# Side-chain changes in a minibinder against an ArsR family regulator

The target was an ArsR family transcriptional regulator, a member of a widespread group of DNA-binding proteins. The sequence used may represent a single domain.

Target sequence: MADWTFLTNHAHVLLCVSTDPGMRLRDIAVAVGITERAAQRIIAELVTDGYLTRRREGRRNHYQLHPELPLRHPLEDHHHIGELLETLGTDQRVQAPNS

The site spanned helices, strands and adjoining loops, and was rich in arginine. The binder modelled against it was a helical miniprotein of 70 residues.

Starting binder: MTAEEAVEEILELINEGADVDTAIDFFWDFIEDLPDGDAIRIGYRLLRRVGKNRRYYRAFRRAIRSILSQ

Computed backbone of the complex, before any changes:
Amino acid sequence: MADWTFLTNHAHVLLCVSTDPGMRLRDIAVAVGITERAAQRIIAELVTDGYLTRRREGRRNHYQLHPELPLRHPLEDHHHIGELLETLGTDQRVQAPNS
Amino acid sequence: MTAEEAVEEILELINEGADVDTAIDFFWDFIEDLPDGDAIRIGYRLLRRVGKNRRYYRAFRRAIRSILSQ
């Protein structure tokens, strides 16, 4: 288990949602390695700041990403979320071990 | 997480300044996989605990009525 990681848990939540837009809160929390409360707070922050749009279908949440929005740190704000998610997400180059 | 723990977590969110929509979204997230009985129990506990805060009270009451009408 790594003592630290390169990305914040905000980025980890975005990766979860990019993979499964209907991912349940408890599954996001497990995947990121945080409590459900911590995951909910991150989701709420992402929604408030416009990086996610939450939609409720029945009792299930569904999330829409906004990949055109910029990263937030001055060192990285010339890039957008879509670049981050493409680099780290389910791109065929990432999924294929010998690609 | 138990029903009692979920109620306390939602109340802590409210005390930290979360708006009504945030508190309601956490409620729905938490009860998503719970039986209706447990979900309603959590809802009524929240109604009692938010008491005179009319915005939160009306929001949780609406959520409970939505569950009951299913």
């Amino acid at each position: 288990m790594a003592d630290w990681t390169f990305l914040t848990n905000h980025a980890h939540v975005l990766l979860c949602v990019s993979t499964d837009p209907g991912m349940r809160l408890r599954d996001i929390a497990v995947a990121v390695g945080i409590t459900e409360r911590a995951a909910q707070r991150i989701i709420a922050e992402l929604v408030t700041d416009g990086y996610l749009t939450r939609r409720r279908e029945g009792r299930r949440n569904h999330y829409q990403l906004h990949p055109e929005l910029p990263l937030r740190h001055p060192l990285e704000d010339h890039h957008h979320i879509g670049e981050l998610l493409e680099t780290l997400g389910t791109d065929q180059r990432v999924q294929a071990p010998n690609s | 997480m138990t029903a009692e723990e979920a109620v306390e977590e939602i109340l802590e969110l409210i005390n930290e300044g979360a708006d009504v929509d945030t508190a309601i979204d956490f409620f729905w997230d938490f009860i998503e996989d719970l039986p209706d009985g447990d979900a309603i129990r959590i809802g009524y506990r929240l109604l009692r605990r938010v008491g005179k805060n009319r915005r939160y009270y009306r929001a949780f009451r609406r959520a409970i009525r939505s569950i009951l009408s299913q």

On the target's helices, the site included Leu25, Arg26, Glu36, Arg37, Gln40, Arg41, Ile43 and Ala44. Its strands contributed Arg54, Arg56, Arg60, Asn61 and Tyr63, and its loops Arg24 and Arg59.

Every verdict on binding came from a prediction, and the structures too were computed rather than measured. Each round made one change to the parent, meaning the best binder up to that point, and was judged against it.

## Round 1: Glu32Asp

Glu32Asp left predicted affinity about the same, and the starting design remained the parent. Glu32, on the binder's second helix, had rested against target Arg24 and Arg60 and formed a salt bridge with Arg60. Aspartate, one methylene shorter, paired with both arginines but no longer packed against Arg60. The gain and the loss may have roughly cancelled.

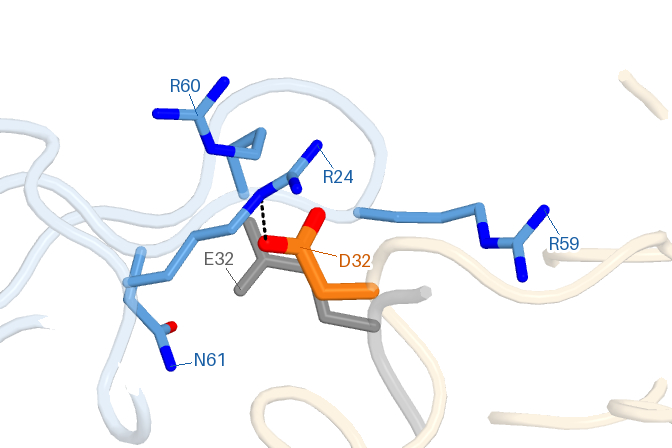
Glu32Asp beside target Arg24, Arg59, Arg60 and Asn61, with the old side chain in gray, the new one in orange and target residues in blue. Dashes in these pictures mark polar contacts in a single prediction; the description keeps to bonds found in a majority of the models.

## Round 2: Glu16Trp

Glu16Trp underperformed in silico and was dropped. In the parent, Glu16 reached from the first helix to form a salt bridge with target Arg37. The tryptophan variant could not be placed reliably on the target, so its contacts were unknown. Exchanging a complementary charge for a bulky neutral ring was a plausible cause.

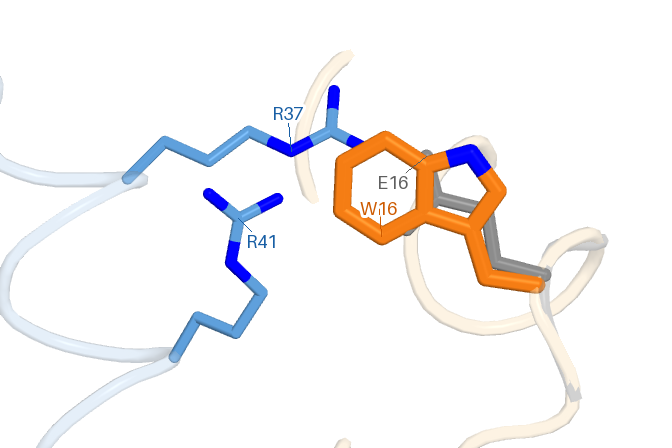
Glu16Trp, with the variant laid onto the parent's pose, near target Arg37 and Arg41.

## Round 3: Ile31Phe

With Ile31Phe, predicted affinity decreased, so the isoleucine stayed. This second-helix residue had made a backbone hydrogen bond to target Arg59, whereas the variant gave no dependable binding mode. Phenylalanine offers the same backbone groups, which suggested an indirect effect: the larger ring may have disturbed the packing that positioned this part of the chain.

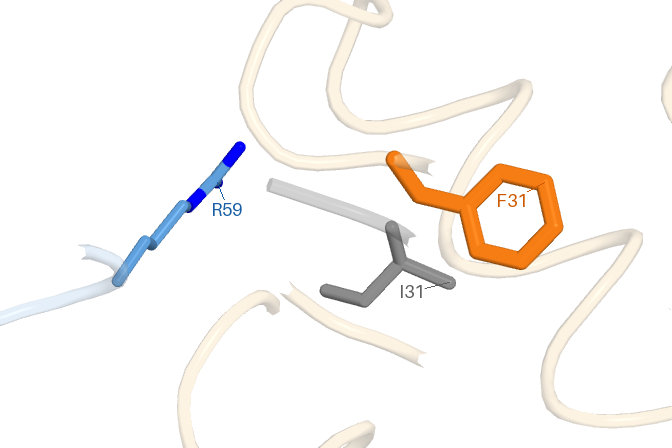
Ile31Phe next to target Arg59.

## Round 4: Asp29Asn

Asp29Asn outperformed the parent in silico and was carried forward. Asp29, on the second helix, had lain against target Leu25 and hydrogen-bonded to Asn61. Asparagine kept both contacts and added a hydrogen bond to target Gln40. One helical turn away, binder Asp25 gained hydrogen bonds to target Gln40, Asn61 and Tyr63.

Despite the many arginines in the site, Asp29 had made no salt bridge. An amide is about the same size as a carboxylate, costs less to remove from water, and can donate hydrogen bonds as well as accept them. That probably suited this uncharged patch better.

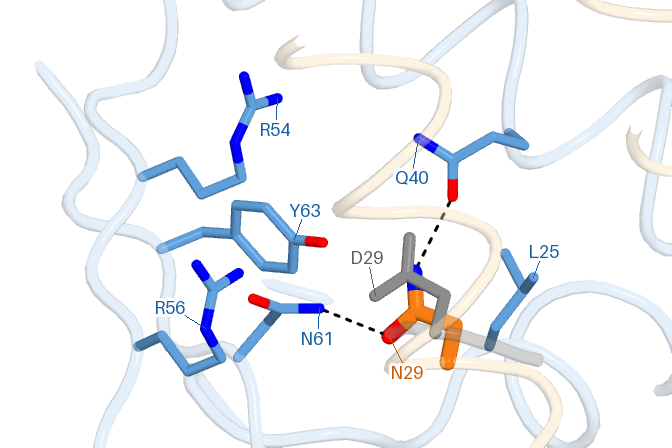
Asp29Asn among target Leu25, Gln40, Arg54, Arg56, Asn61 and Tyr63.

## Round 5: Leu34Val

Leu34Val decreased predicted affinity and was not kept. The residue sat in the loop after the binder's second helix, and both leucine and valine made a backbone hydrogen bond to target Arg59. The contacts therefore did not explain the loss. Valine, shorter and branched closer to the backbone, may have supported the loop less well.

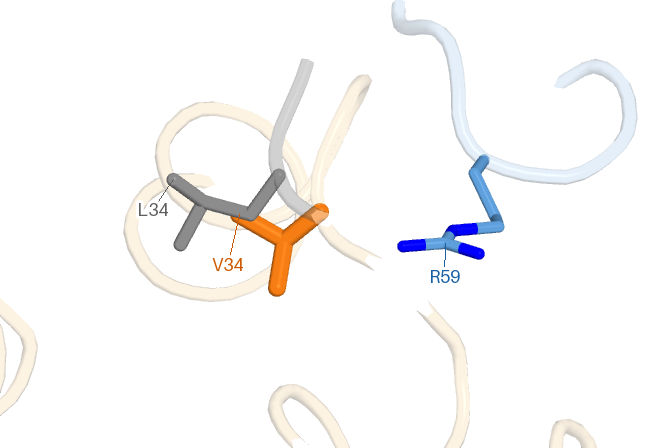
Leu34Val alongside target Arg59.

## Round 6: Ala63Leu

Ala63Leu underperformed by a wide margin in silico and was discarded. Ala63, on the binder's fourth helix, had no persistent contact with the target, yet the leucine variant yielded no trustworthy complex. With no direct interaction to blame, one possibility was that the larger side chain crowded the binder's own helices.

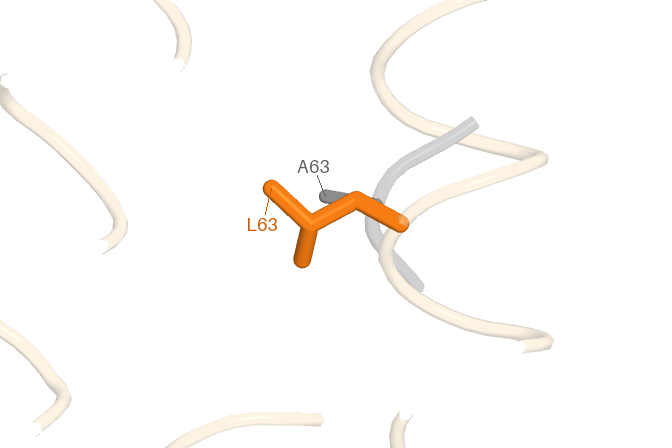
Ala63Leu, with no target residue close enough to be drawn.

## Round 7: Glu32Asp

Glu32Asp, now made in a parent carrying Asn29, increased predicted affinity and was adopted. In this parent, Glu32 already packed against and formed salt bridges with target Arg24 and Arg60. Aspartate preserved the salt bridges and the packing against Arg60, while giving up the packing against Arg24.

Those contacts did not account for the gain, although a shorter side chain may lose less freedom on binding. The same change had been neutral in round 1, so its value appeared to depend on the residue at position 29.

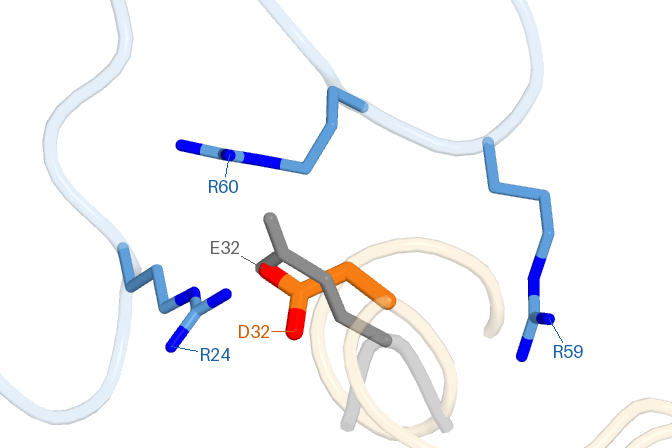
Glu32Asp with target Arg24, Arg59 and Arg60.

## Round 8: Ile10Val

The Ile10Val variant outperformed in silico and became the parent. Neither side chain at this first-helix position engaged the target consistently, and elsewhere binder Asp25 lost its hydrogen bond to target Tyr63. The interface offered no explanation for the improvement. Removing a methylene may have let the binder's helices settle together differently.

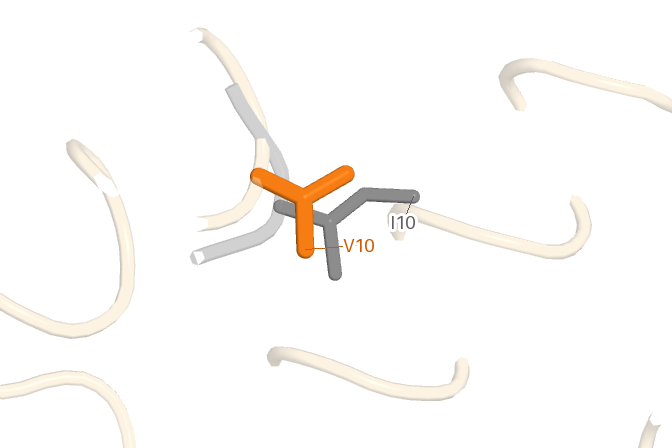
Ile10Val, with no target residue within drawing range.

## Round 9: Glu9Phe

After Glu9Phe, predicted affinity decreased, and the parent stood. Glu9, on the first helix, had formed a salt bridge with target Arg37. The phenyl ring instead lay against target Arg37, Gln40 and Arg41, and other contacts shifted. Binder Met1 came to rest on target Glu36, and binder Glu12 exchanged its packing against Arg37 for salt bridges with Arg37 and Arg41. Binder Leu13 lost its contact with both arginines.

The new interactions apparently did not repay the loss of the original charge pair and the packing around it.

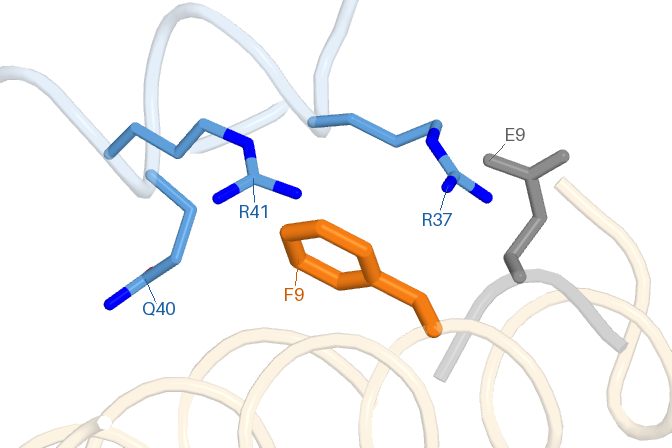
Glu9Phe beside target Arg37, Gln40 and Arg41.

## Round 10: Ile42Val

Ile42Val brought a large decrease in predicted affinity and was rejected. Position 42, on the binder's third helix, had no lasting target contact with either residue. Binder Asp32 stopped packing against target Arg59, but that seemed too little to explain so large a fall. Poorer internal packing was a possibility. The same trimming had helped at position 10, so calling a change conservative said little about its outcome.

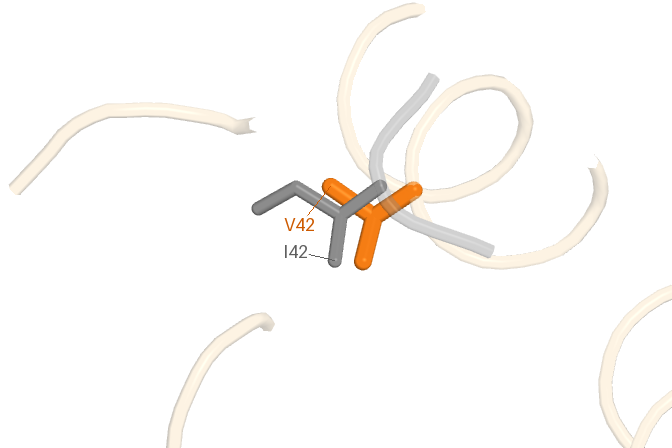
Ile42Val, with no target residue near enough to show.

## Round 11: Trp28Glu

Trp28Glu heavily underperformed the parent in silico and was set aside. Trp28 had projected from the second helix to lie against target Arg56 and Arg59; with glutamate there, no reliable bound arrangement emerged. An acid might seem a natural partner for these residues, but arginine also packs well against the broad face of an indole. Charge apparently could not replace that surface.

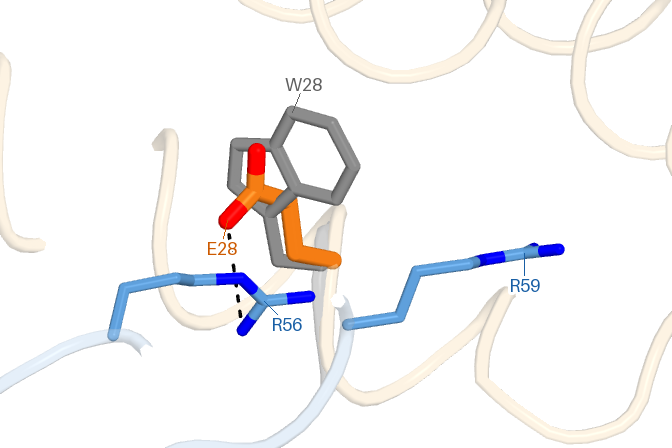
Trp28Glu near target Arg56 and Arg59.

## Round 12: Trp28Gln

With Trp28Gln, predicted affinity decreased sharply, and tryptophan was again retained. The parent's indole had covered target Arg56 and Arg59, while the position of the glutamine variant on the target was uncertain. Since both an acid and a neutral amide had fared badly, the missing aromatic ring was a likelier cause than the charge of its replacement.

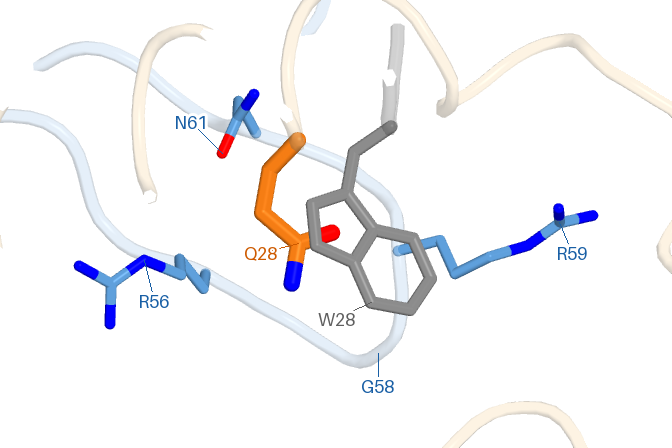
Trp28Gln with target Arg56, Gly58, Arg59 and Asn61.

## Round 13: Asp33Glu

Asp33Glu underperformed in silico, leaving the parent unchanged. From the loop after the second helix, Asp33 had formed salt bridges with target Arg24 and Arg26. Glutamate paired with and packed against Arg24 but lost Arg26. The charge was the same, so the extra length had probably moved the carboxylate away from a spot where both arginines could share it.

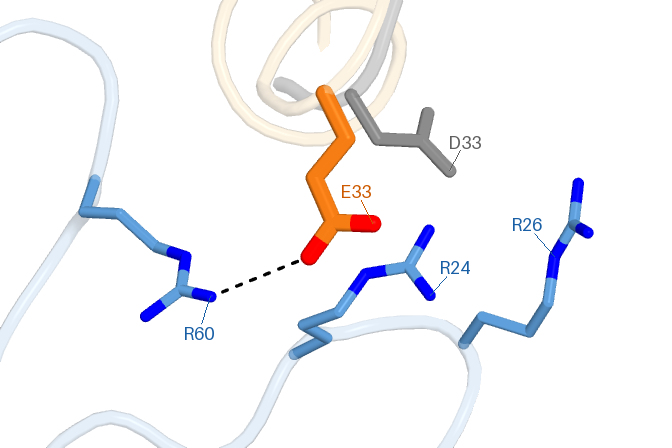
Asp33Glu beside target Arg24, Arg26 and Arg60.

## Round 14: Asp25Lys

Asp25Lys greatly decreased predicted affinity and was discarded. Asp25, on the second helix, had formed salt bridges with target Arg54 and Arg56, hydrogen-bonded to Gln40 and Asn61, and packed against Gln40 and Arg54. The lysine variant gave no credible model of the complex. A long, positive side chain would be expected to break up that network and repel the arginines.

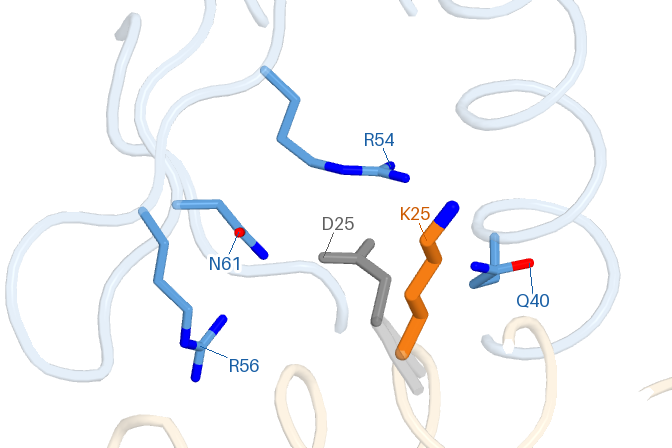
Asp25Lys among target Gln40, Arg54, Arg56 and Asn61.

## Round 15: Phe30Leu

Phe30Leu increased predicted affinity and was carried forward. Phe30, on the second helix, had only grazed target Arg26 and Glu36, and leucine brushed Glu36 alone. Meanwhile, binder Asp25 recovered its hydrogen bond to target Tyr63. The smaller hydrophobic residue may have let the helix seat better, though the restored bond was an uncertain explanation, since round 8 had improved while losing it.

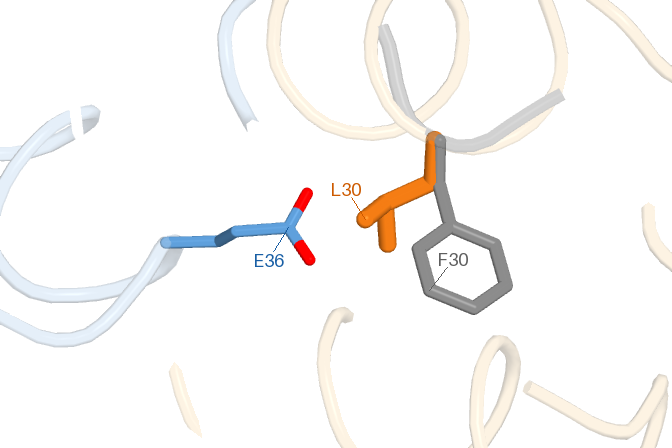
Phe30Leu next to target Glu36.

## Round 16: Asp38Ser

Asp38Ser performed about as well as the parent in silico and was not adopted. Neither aspartate nor serine at this third-helix position held a contact with the target. A negative charge without a partner across the interface seemed to contribute little here.

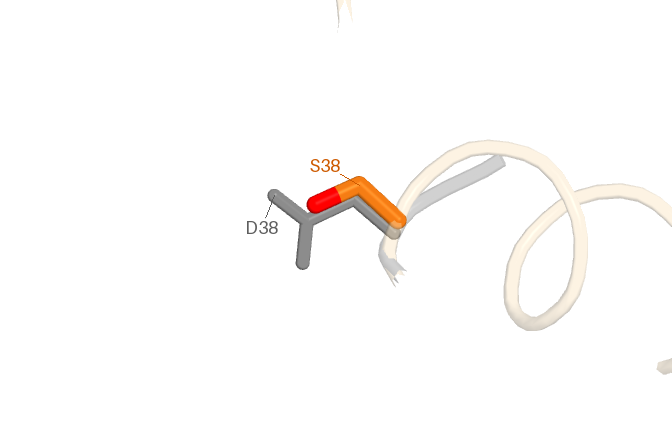
Asp38Ser, with no target residue close enough to appear.

## Round 17: Glu5Gln

With Glu5Gln, predicted affinity was essentially unchanged, so the parent kept its glutamate. The position lay early in the first helix and made no sustained contact with the target as either acid or amide. As in round 16, removing a charge that was not engaging the target was tolerated.

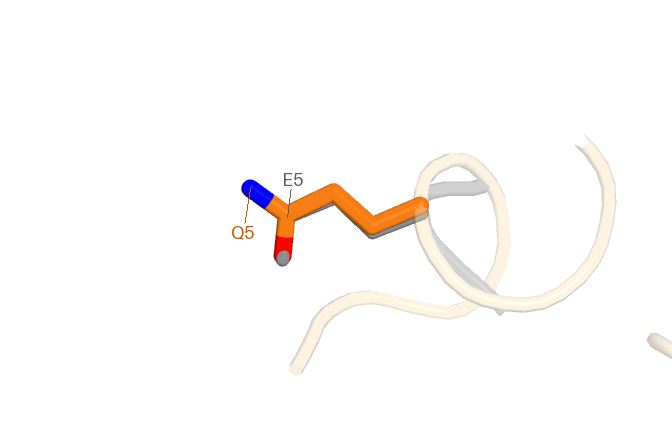
Glu5Gln, with no target residue near enough to include.

## Round 18: Phe26His

Phe26His underperformed severely in silico and was dropped. Phe26, on the second helix, had nestled against target Leu25, Glu36, Arg37 and Gln40. Histidine kept Glu36 and Gln40 and added a hydrogen bond to the latter, which binder Thr22 now also touched. It lost Leu25 and Arg37, however. This patch probably favored a nonpolar ring that could cover the leucine and the aliphatic stems of its neighbors, and a hydrogen bond was poor compensation.

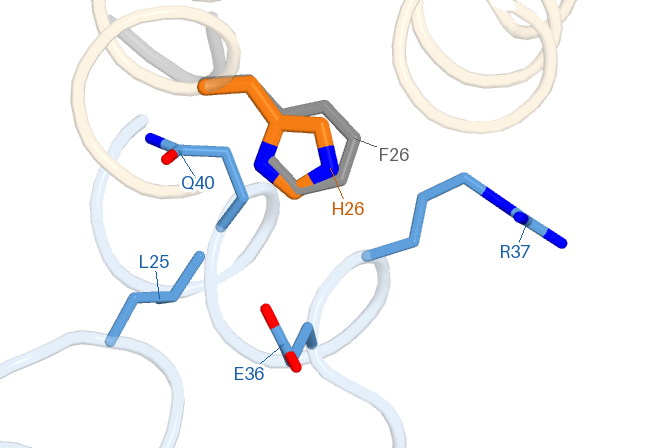
Phe26His among target Leu25, Glu36, Arg37 and Gln40.

## The final design

The best design was the parent established in round 15, carrying Ile10Val/Asp29Asn/Phe30Leu/Glu32Asp. It far outperformed the starting binder in silico, and its interface was predicted with confidence.

Final binder: MTAEEAVEEVLELINEGADVDTAIDFFWNLIDDLPDGDAIRIGYRLLRRVGKNRRYYRAFRRAIRSILSQ

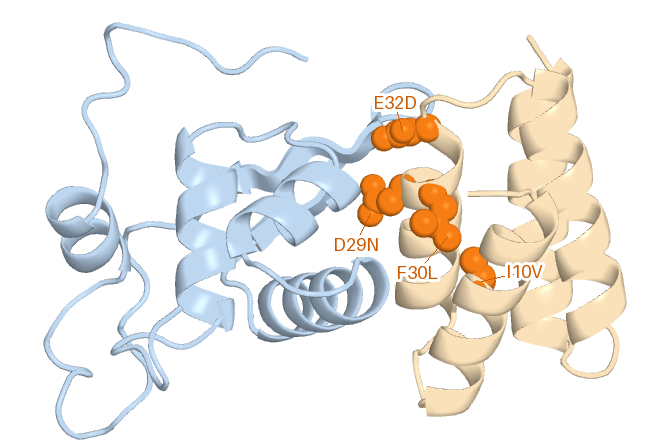
The whole final complex, with the target in pale blue, the binder in pale orange and the side chains of Ile10Val/Asp29Asn/Phe30Leu/Glu32Asp as orange spheres.

## What this target wanted from a binder

The predictions favored an interface built around the binder's second helix. Asp25 supplied an acid for target Arg54 and hydrogen bonds to Gln40, Asn61 and Tyr63, a network that position 29 joined better as a neutral amide. Phe26 provided a nonpolar ring over target Leu25 and its neighbors, and Trp28 a broad aromatic face for target Arg56 and Arg59. Reversing the charge at 25, or putting smaller, more polar residues at 26 or 28, carried large predicted penalties.

Around that center, the models favored acids placed to meet particular arginines. Binder Glu9 and Glu16 paired with target Arg37, with Glu16 also reaching Arg41, and aromatic replacements did worse at both positions. Short aspartates were preferred at 33, facing target Arg26, and, once Asn29 was present, at 32, facing target Arg24 and Arg60. Binder Asp36, which was never varied, paired with target Arg59, while Ile31 and Leu34 held the same arginine through backbone hydrogen bonds. The acids at 5 and 38, which had no target partner, were each dispensable.

Hydrophobic side chains with little direct role at the interface also mattered. The predictions favored the smaller Val10 and Leu30, but argued against shortening Leu34 or Ile42 to valine and against enlarging Ile31 to phenylalanine or Ala63 to leucine, perhaps because these residues held the binding surface in shape.